A tyrosine on a loop of the target, a periplasmic fimbrial chaperone from Salmonella enterica, was the landmark of this site: three side chains of the starting design, a 71-residue minibinder, gathered around it.

Target sequence: MDKTHPWQTKLTLTYQSDGVIFDNPTPFYLVISNAGSKENETASGFKNLLIAPREKVTSPIKGASLGSSPVVGYVDDYGGHRLLVFTCSGNTCKVNEEKTRDAEKKANK

Starting binder: SDPRFRFSRRARRELREVVREARRRGDDNVARTVEAFLDADEVSVRSFLALQYFLRQEYRFPPFFLLLPDQ

Computed backbone of the complex, before any changes:
């Protein structure tokens, strides 16, 4: 598996009035182990998510608890916990690959 | 490659218990996902490891090695 370009970077978030949609557009199962507004923070009410291929799951957490640069934890193909750093535009958030690489470099030092 | 396998009878029982518990909790996404695994003739090891990790965290599911066939 190529750790430098994980397929989990395709995950997107959509903020709604009653929760946050985690959208997995990939052909693989995705396990979300954390979501917060910064590293090492967990949004109130977050529970681990299991998202089937090409499916979405709405978590009842509030978008305000995640903010404009949420950090999401996932379980990689080797059972390790990894991070994704997002940038939001309006109610939609996409993985920011540069910030994600920086966050992972920091964690490895 | 993504190896595939068939669930043992024991594994199917444990997964059916998870479906019942997920329905009881109102976790319909979990119930539908596990039912999809039960409906498949073969499942990929990679997909099941993701499922097993999640279920062990949220449903006190047994470790994967306990669900292998008794052949």
């Amino acid at each position: 598996m190529d750790k430098t370009h994980p397929w989990q970077t395709k995950l997107t978030l959509t903020y709604q009035s009653d929760g946050v949609i985690f959208d997995n557009p990939t052909p693989f199962y995705l396990v979300i182990s954390n979501a917060g507004s910064k590293e090492n923070e967990t949004a109130s009410g977050f529970k681990n998510l299991l998202i089937a291929p090409r499916e979405k799951v709405t978590s009842p957490i509030k978008g305000a608890s995640l903010g404009s640069s949420p950090v999401v934890g996932y379980v990689d193909d080797y059972g390790g916990h990894r991070l994704l750093v997002f940038t939001c535009s309006g109610n939609t958030c996409k993985v920011n690959e540069e910030k994600t690489r920086d966050a992972e470099k920091k964690a490895n030092k | 490659s993504d190896p595939r396998f068939r669930f043992s009878r024991r594994a199917r029982r444990e997964l059916r218990e998870v479906v019942r518990e997920a329905r009881r909790r109102g976790d319909d996404n979990v119930a539908r996902t596990v039912e999809a695994f039960l409906d498949a003739d073969e499942v990929s090891v990679r997909s099941f490891l993701a499922l097993q990790y999640f279920l062990r965290q949220e449903y006190r599911f047994p470790p994967f090695f306990l669900l292998l066939p008794d052949q």

All structures and binding outcomes here came from computation, and none was measured. Each variant was made from the parent sequence, the best design at that point, and a change was carried forward only if it improved the prediction.

I'd call Y53R, in the binder's third helix, a predicted loser for binding. The tyrosine had rested against target V31 and V75 and hydrogen-bonded to H81, whereas the arginine variant could not be placed with confidence. A flexible, charged side chain was probably a poor substitute for a ring over two valines.

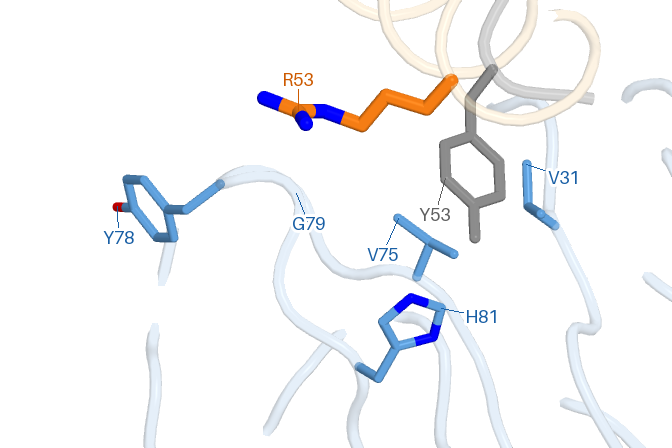
Y53R beside target V31, V75 and H81, with the old side chain in gray, the new one in orange and target residues in blue. In every panel, a dashed line is a polar contact in that particular model; some don't hold up in repeat predictions, and the text doesn't count them.

The S47A variant's predicted grip on the target was about the same as before. Serine and alanine both lay against target Y29 from the third helix, suggesting that the hydroxyl added little to that contact.

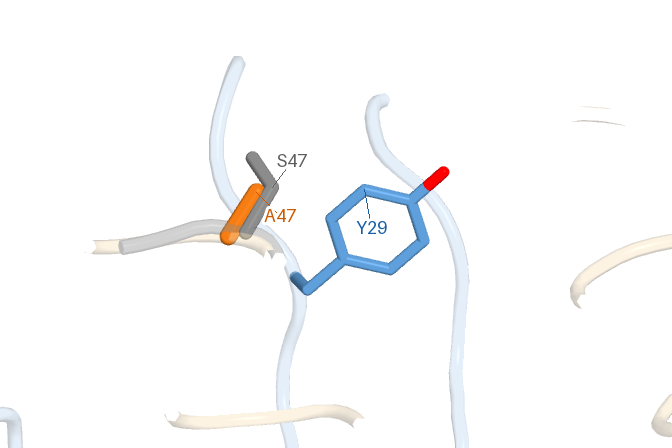
S47A beside target Y29.

When R46E was modeled, the complex was destabilized. The arginine, on the third helix, had leaned on target F28 and formed a salt bridge with D77; with glutamate, no reliable binding arrangement emerged. The charge reversal likely turned attraction to that aspartate into repulsion.

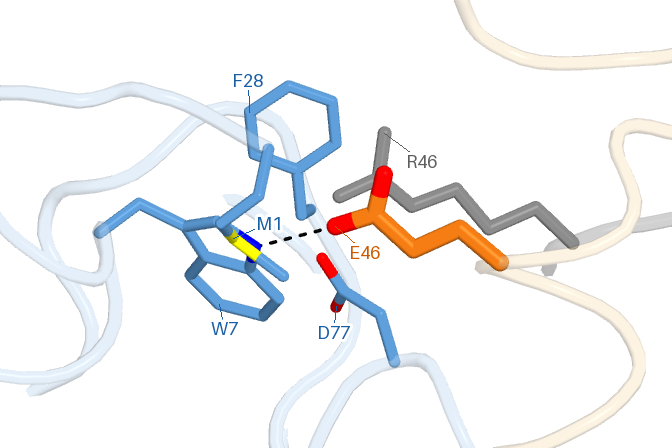
R46E with target M1, W7, F28 and D77.

With F37K, the binder appeared to bind about as tightly in the model. The second-helix phenylalanine had touched target Y29, while the lysine found no lasting partner. Along the third helix, binder R46, S47 and Y53 lost their packing against target F28, Y29 and V31, respectively, but binder L49 reached target Y78 and binder A50 met target V31 and V75. These gains may have offset the losses.

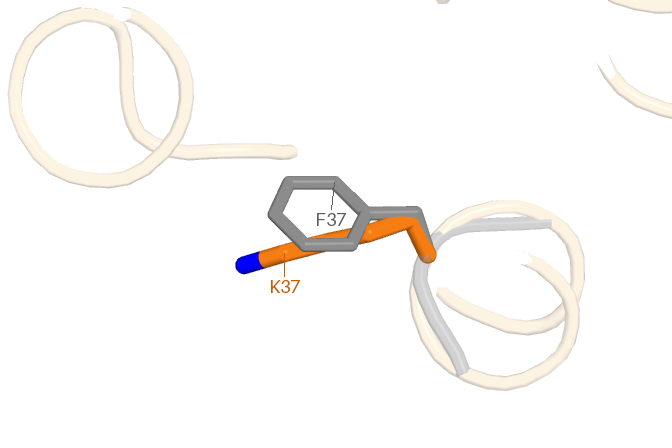
F37K, with the old binder laid onto the new pose and no target residue close enough to draw.

Set against the parent sequence, L51M was predicted to bind about the same. The third-helix leucine had only grazed target L50. Methionine settled against both L50 and Y29 of the target, and binder T33 picked up target A52, but the extra contact brought no clear benefit.

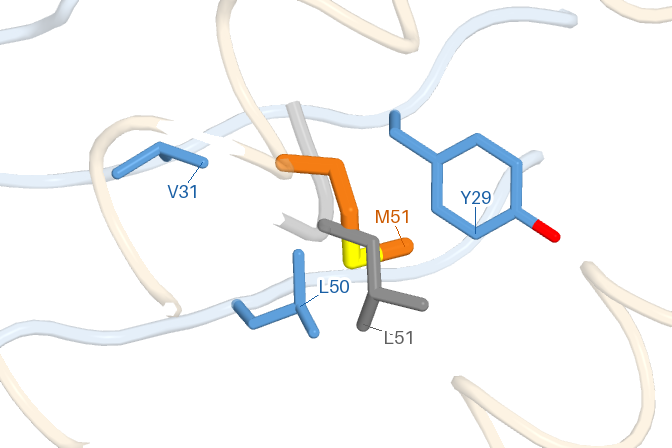
L51M with target Y29, V31 and L50.

I'd count Y53S as a loss for predicted binding. Serine kept a hydroxyl, but the variant had no dependable pose. It was presumably too short to cover target V31 and V75 or reach H81 as tyrosine had. Together with the arginine result, this pointed to a need for a broad ring there.

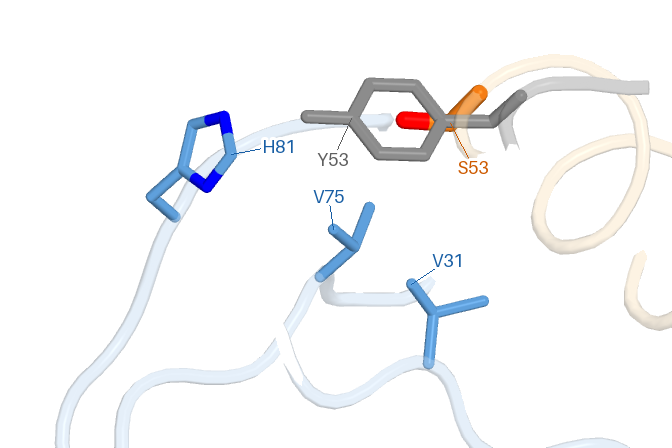
Y53S with target V31, V75 and H81.

The F54L variant's computed grip was looser than before. From the third helix, phenylalanine had covered a largely nonpolar patch formed by target V31, N48, L49 and L50. Leucine left the binder's placement uncertain, so hydrophobic character alone seemed insufficient without the ring's size and flat face.

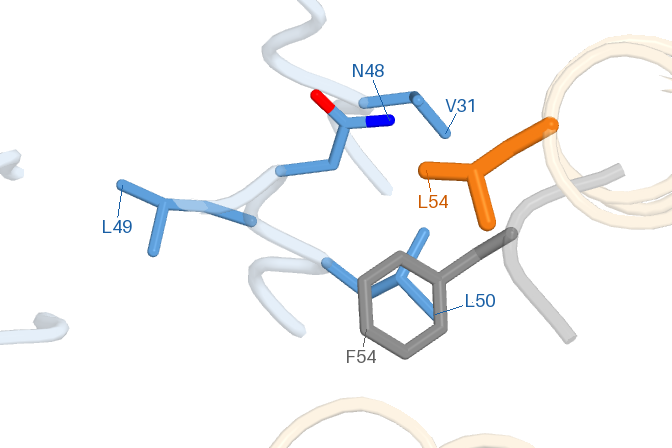
F54L with target V31, N48, L49 and L50.

When Y53W was modeled, the complex was stabilized, and this variant became the parent sequence. Tryptophan preserved the contacts with target V31 and V75 and the hydrogen bond to H81, while adding packing against S33, N48 and H81 itself. Binder L49 also met target Y78, and binder A50 met target V31 and V75. The indole probably suited these strands because it offered a wider surface while still supplying a hydrogen-bond donor.

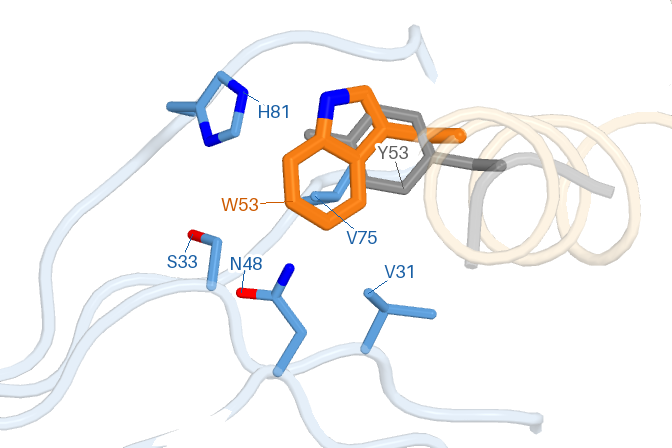
Y53W with target V31, S33, N48, V75 and H81.

With F54A, the binder was predicted to hold the target far less tightly than the new parent sequence did. No convincing pose remained. A methyl group could hardly replace a ring spanning target V31, N48, L49 and L50, and, as with leucine, the likely cost was leaving that patch poorly covered.

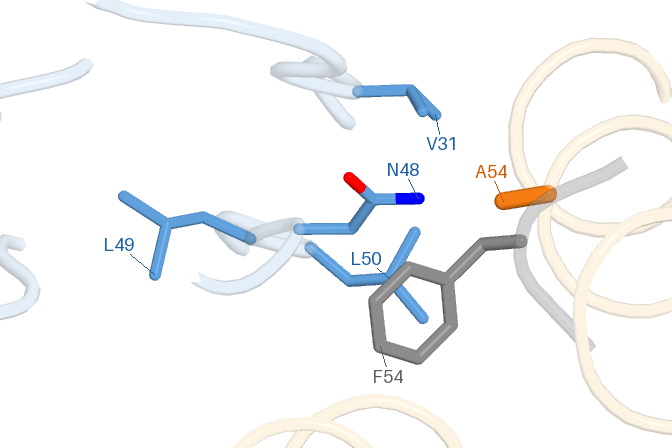
F54A with target V31, N48, L49 and L50.

As for E58A versus the parent sequence, the variant was predicted to bind far more weakly. In the Y53W background, this third-helix glutamate had hydrogen-bonded to target N48. Alanine's side chain could not do so, and the binder was no longer placed reliably. That polar link may have helped hold the helix in register.

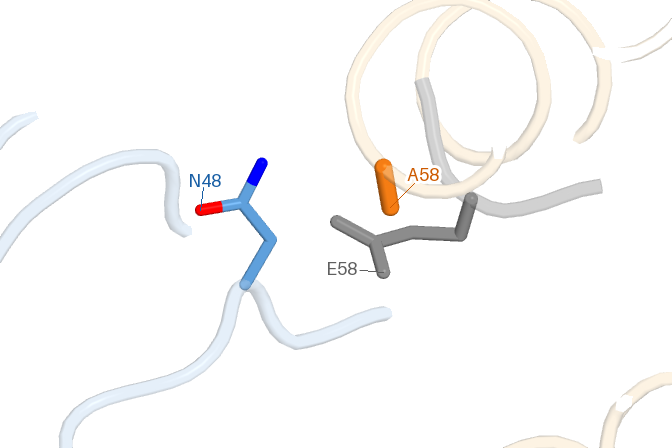
E58A beside target N48.

I'd call T33I a big winner for predicted binding, and it joined Y53W in the parent sequence. Threonine, on the second helix, had sat against target Y29 and L50; isoleucine kept both and extended to A52. Binder R32 gained a salt bridge with target E55, although binder R46, L49 and A50 lost their packing against target D77, Y78 and V31, respectively. A somewhat larger, wholly nonpolar side chain probably matched this hydrophobic spot better, and the new ion pair may have contributed.

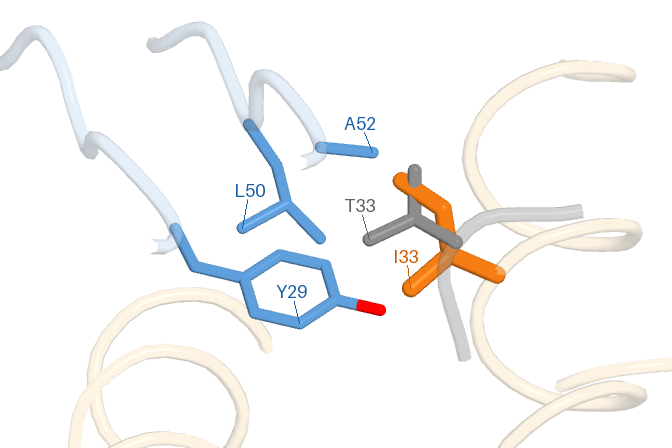
T33I with target Y29, L50 and A52.

The A11V variant's modeled grip was not appreciably tighter or looser. Neither alanine nor valine at this first-helix position made sustained contact with the target, consistent with a change away from the interface.

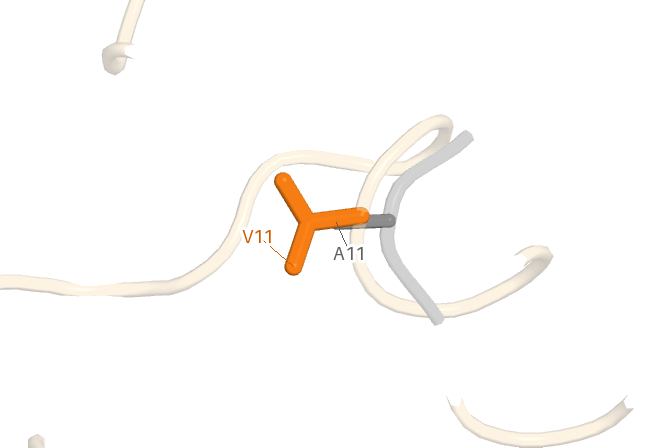
A11V, with no target residue close enough to draw.

When I33Y was modeled, the complex was greatly destabilized. Yet tyrosine retained target Y29, L50 and A52, added I51 and hydrogen-bonded to E55. Binder A50 regained target V31, and binder W53 recovered its contact with target S33 and its hydrogen bond to H81, while binder R46 left target F28. These contacts did not explain so large a setback. One possibility was that the bulky, polar-tipped ring fitted only with strain where the compact isoleucine had sat comfortably.

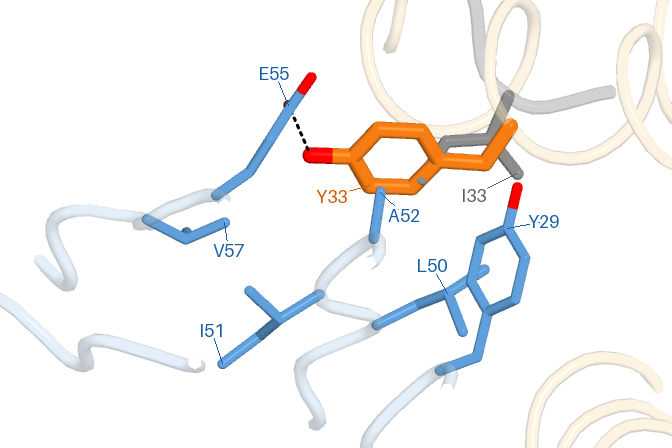
I33Y with target Y29, L50, I51, A52 and E55.

With N29L, the binder appeared far less tightly bound in the prediction. The second-helix asparagine had hydrogen-bonded to the backbone of target L50. Leucine merely brushed target L50, E55 and V57, and binder F54 lost touch with target V31. Although similar in size, leucine had no amide to offer the target's main chain, which likely accounted for the drop.

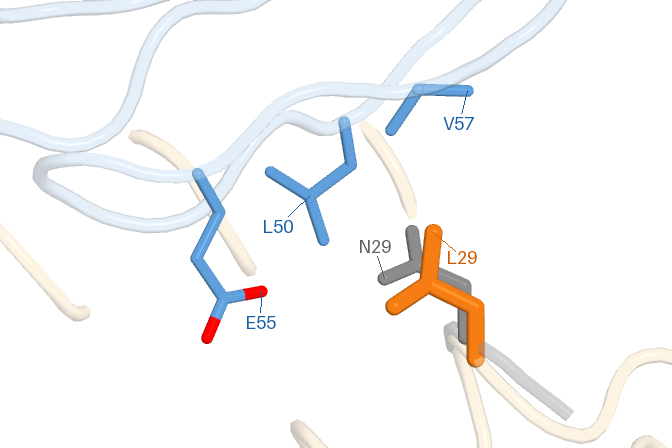
N29L with target L50, E55 and V57.

Between L49R and the parent sequence, predicted binding was about even. This third-helix leucine of the binder had no persistent target contact in the parent sequence, and arginine only skimmed target D77. Bringing opposite charges near each other apparently did little without a settled salt bridge.

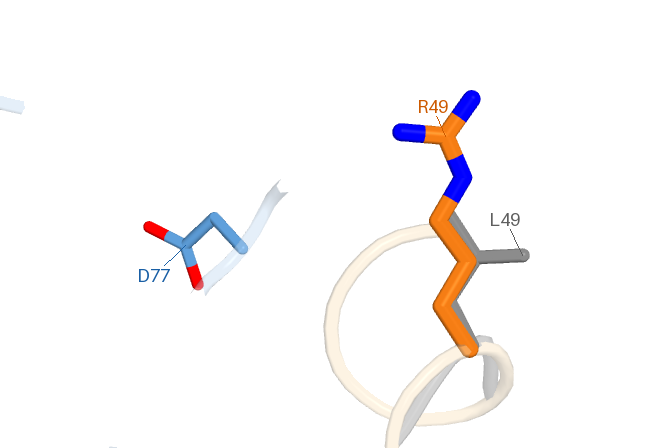
Binder change L49R beside target D77.

I'd put R46F down as a loser for predicted binding. By this stage the arginine lay against target F28 without its original salt bridge. Phenylalanine lay against target D77 instead; binder S47 lost target Y29, while binder L51 and W53 gained target L50 and S33, respectively. A nonpolar ring was probably a poor neighbor for the aspartate. As with R46E, removing the positive charge may also have cost some longer-range attraction.

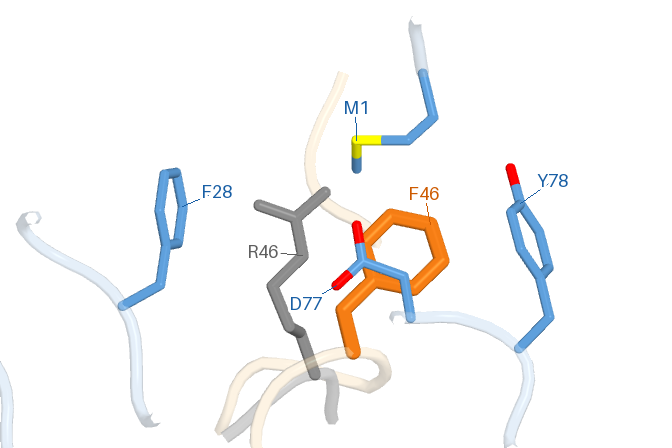
R46F with target M1, F28, D77 and Y78.

The A31V variant's expected hold on the target was essentially unchanged. Neither side chain at this position in the binder's second helix engaged the target steadily. Binder F54 lost its contact with the target's own V31, with no evident penalty.

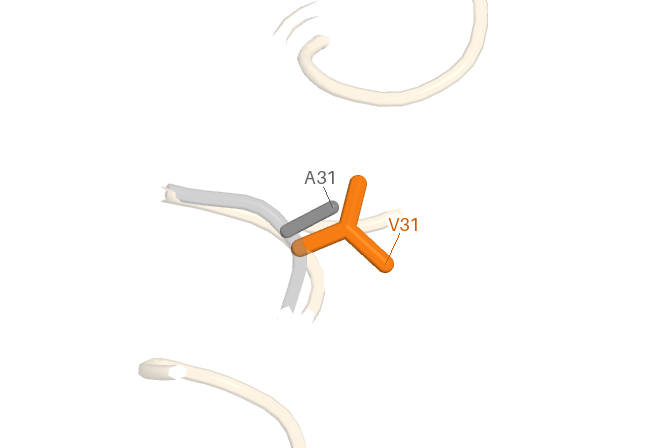
Binder change A31V, with no target residue close enough to draw.

When E58K was modeled, the complex was strongly destabilized. Glutamate had both rested against target N48 and hydrogen-bonded to it, whereas lysine made no stable contact. Taken with E58A, this suggested that the position needed a hydrogen-bond acceptor for the asparagine's amide, something neither replacement side chain could supply.

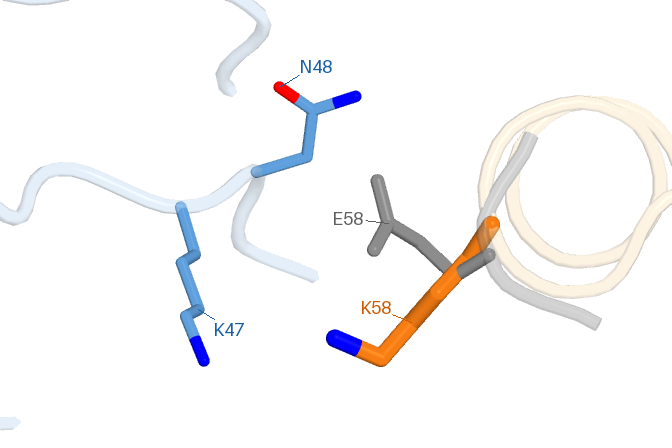
E58K with target K47 and N48.

The best design overall was T33I+Y53W, which had a confidently modeled interface and was predicted to bind far better than the starting binder.

Final binder: SDPRFRFSRRARRELREVVREARRRGDDNVARIVEAFLDADEVSVRSFLALQWFLRQEYRFPPFFLLLPDQ

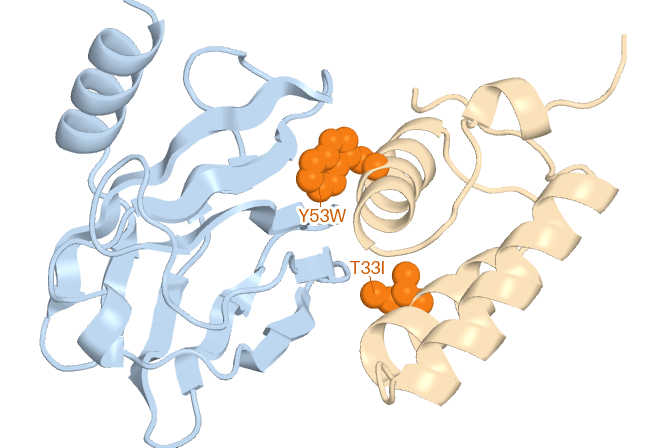
The whole final complex, with the target in pale blue, the binder in pale orange and the side chains changed by T33I+Y53W as orange spheres.

Against this target, the predictions favored large aromatic side chains on the binder's third helix: tryptophan at 53 over target V31, V75 and H81, and phenylalanine at 54 over target V31, N48, L49 and L50. On the second helix they favored a compact, branched hydrophobe, isoleucine, at 33 against target Y29, L50 and A52. Around that core they preferred specific polar partners, with binder N29 bonding to the backbone of target L50 and binder E58 to target N48. Arginine was the best residue tried at binder position 46, near target F28 and D77. Binder R32 paired with target E55, though its contribution was never tested alone.

The changes to avoid, on these predictions, were nonaromatic replacements at binder positions 53 and 54, tyrosine at 33, loss of the hydrogen-bonding groups at 29 and 58, and an acid or a nonpolar ring at 46. Binder positions 11, 31, 37, 47, 49 and 51 each tolerated the one substitution tried, without clear gain. Added contacts alone were an unreliable guide; the models seemed to favor side chains whose size and polarity matched the target surface beneath them.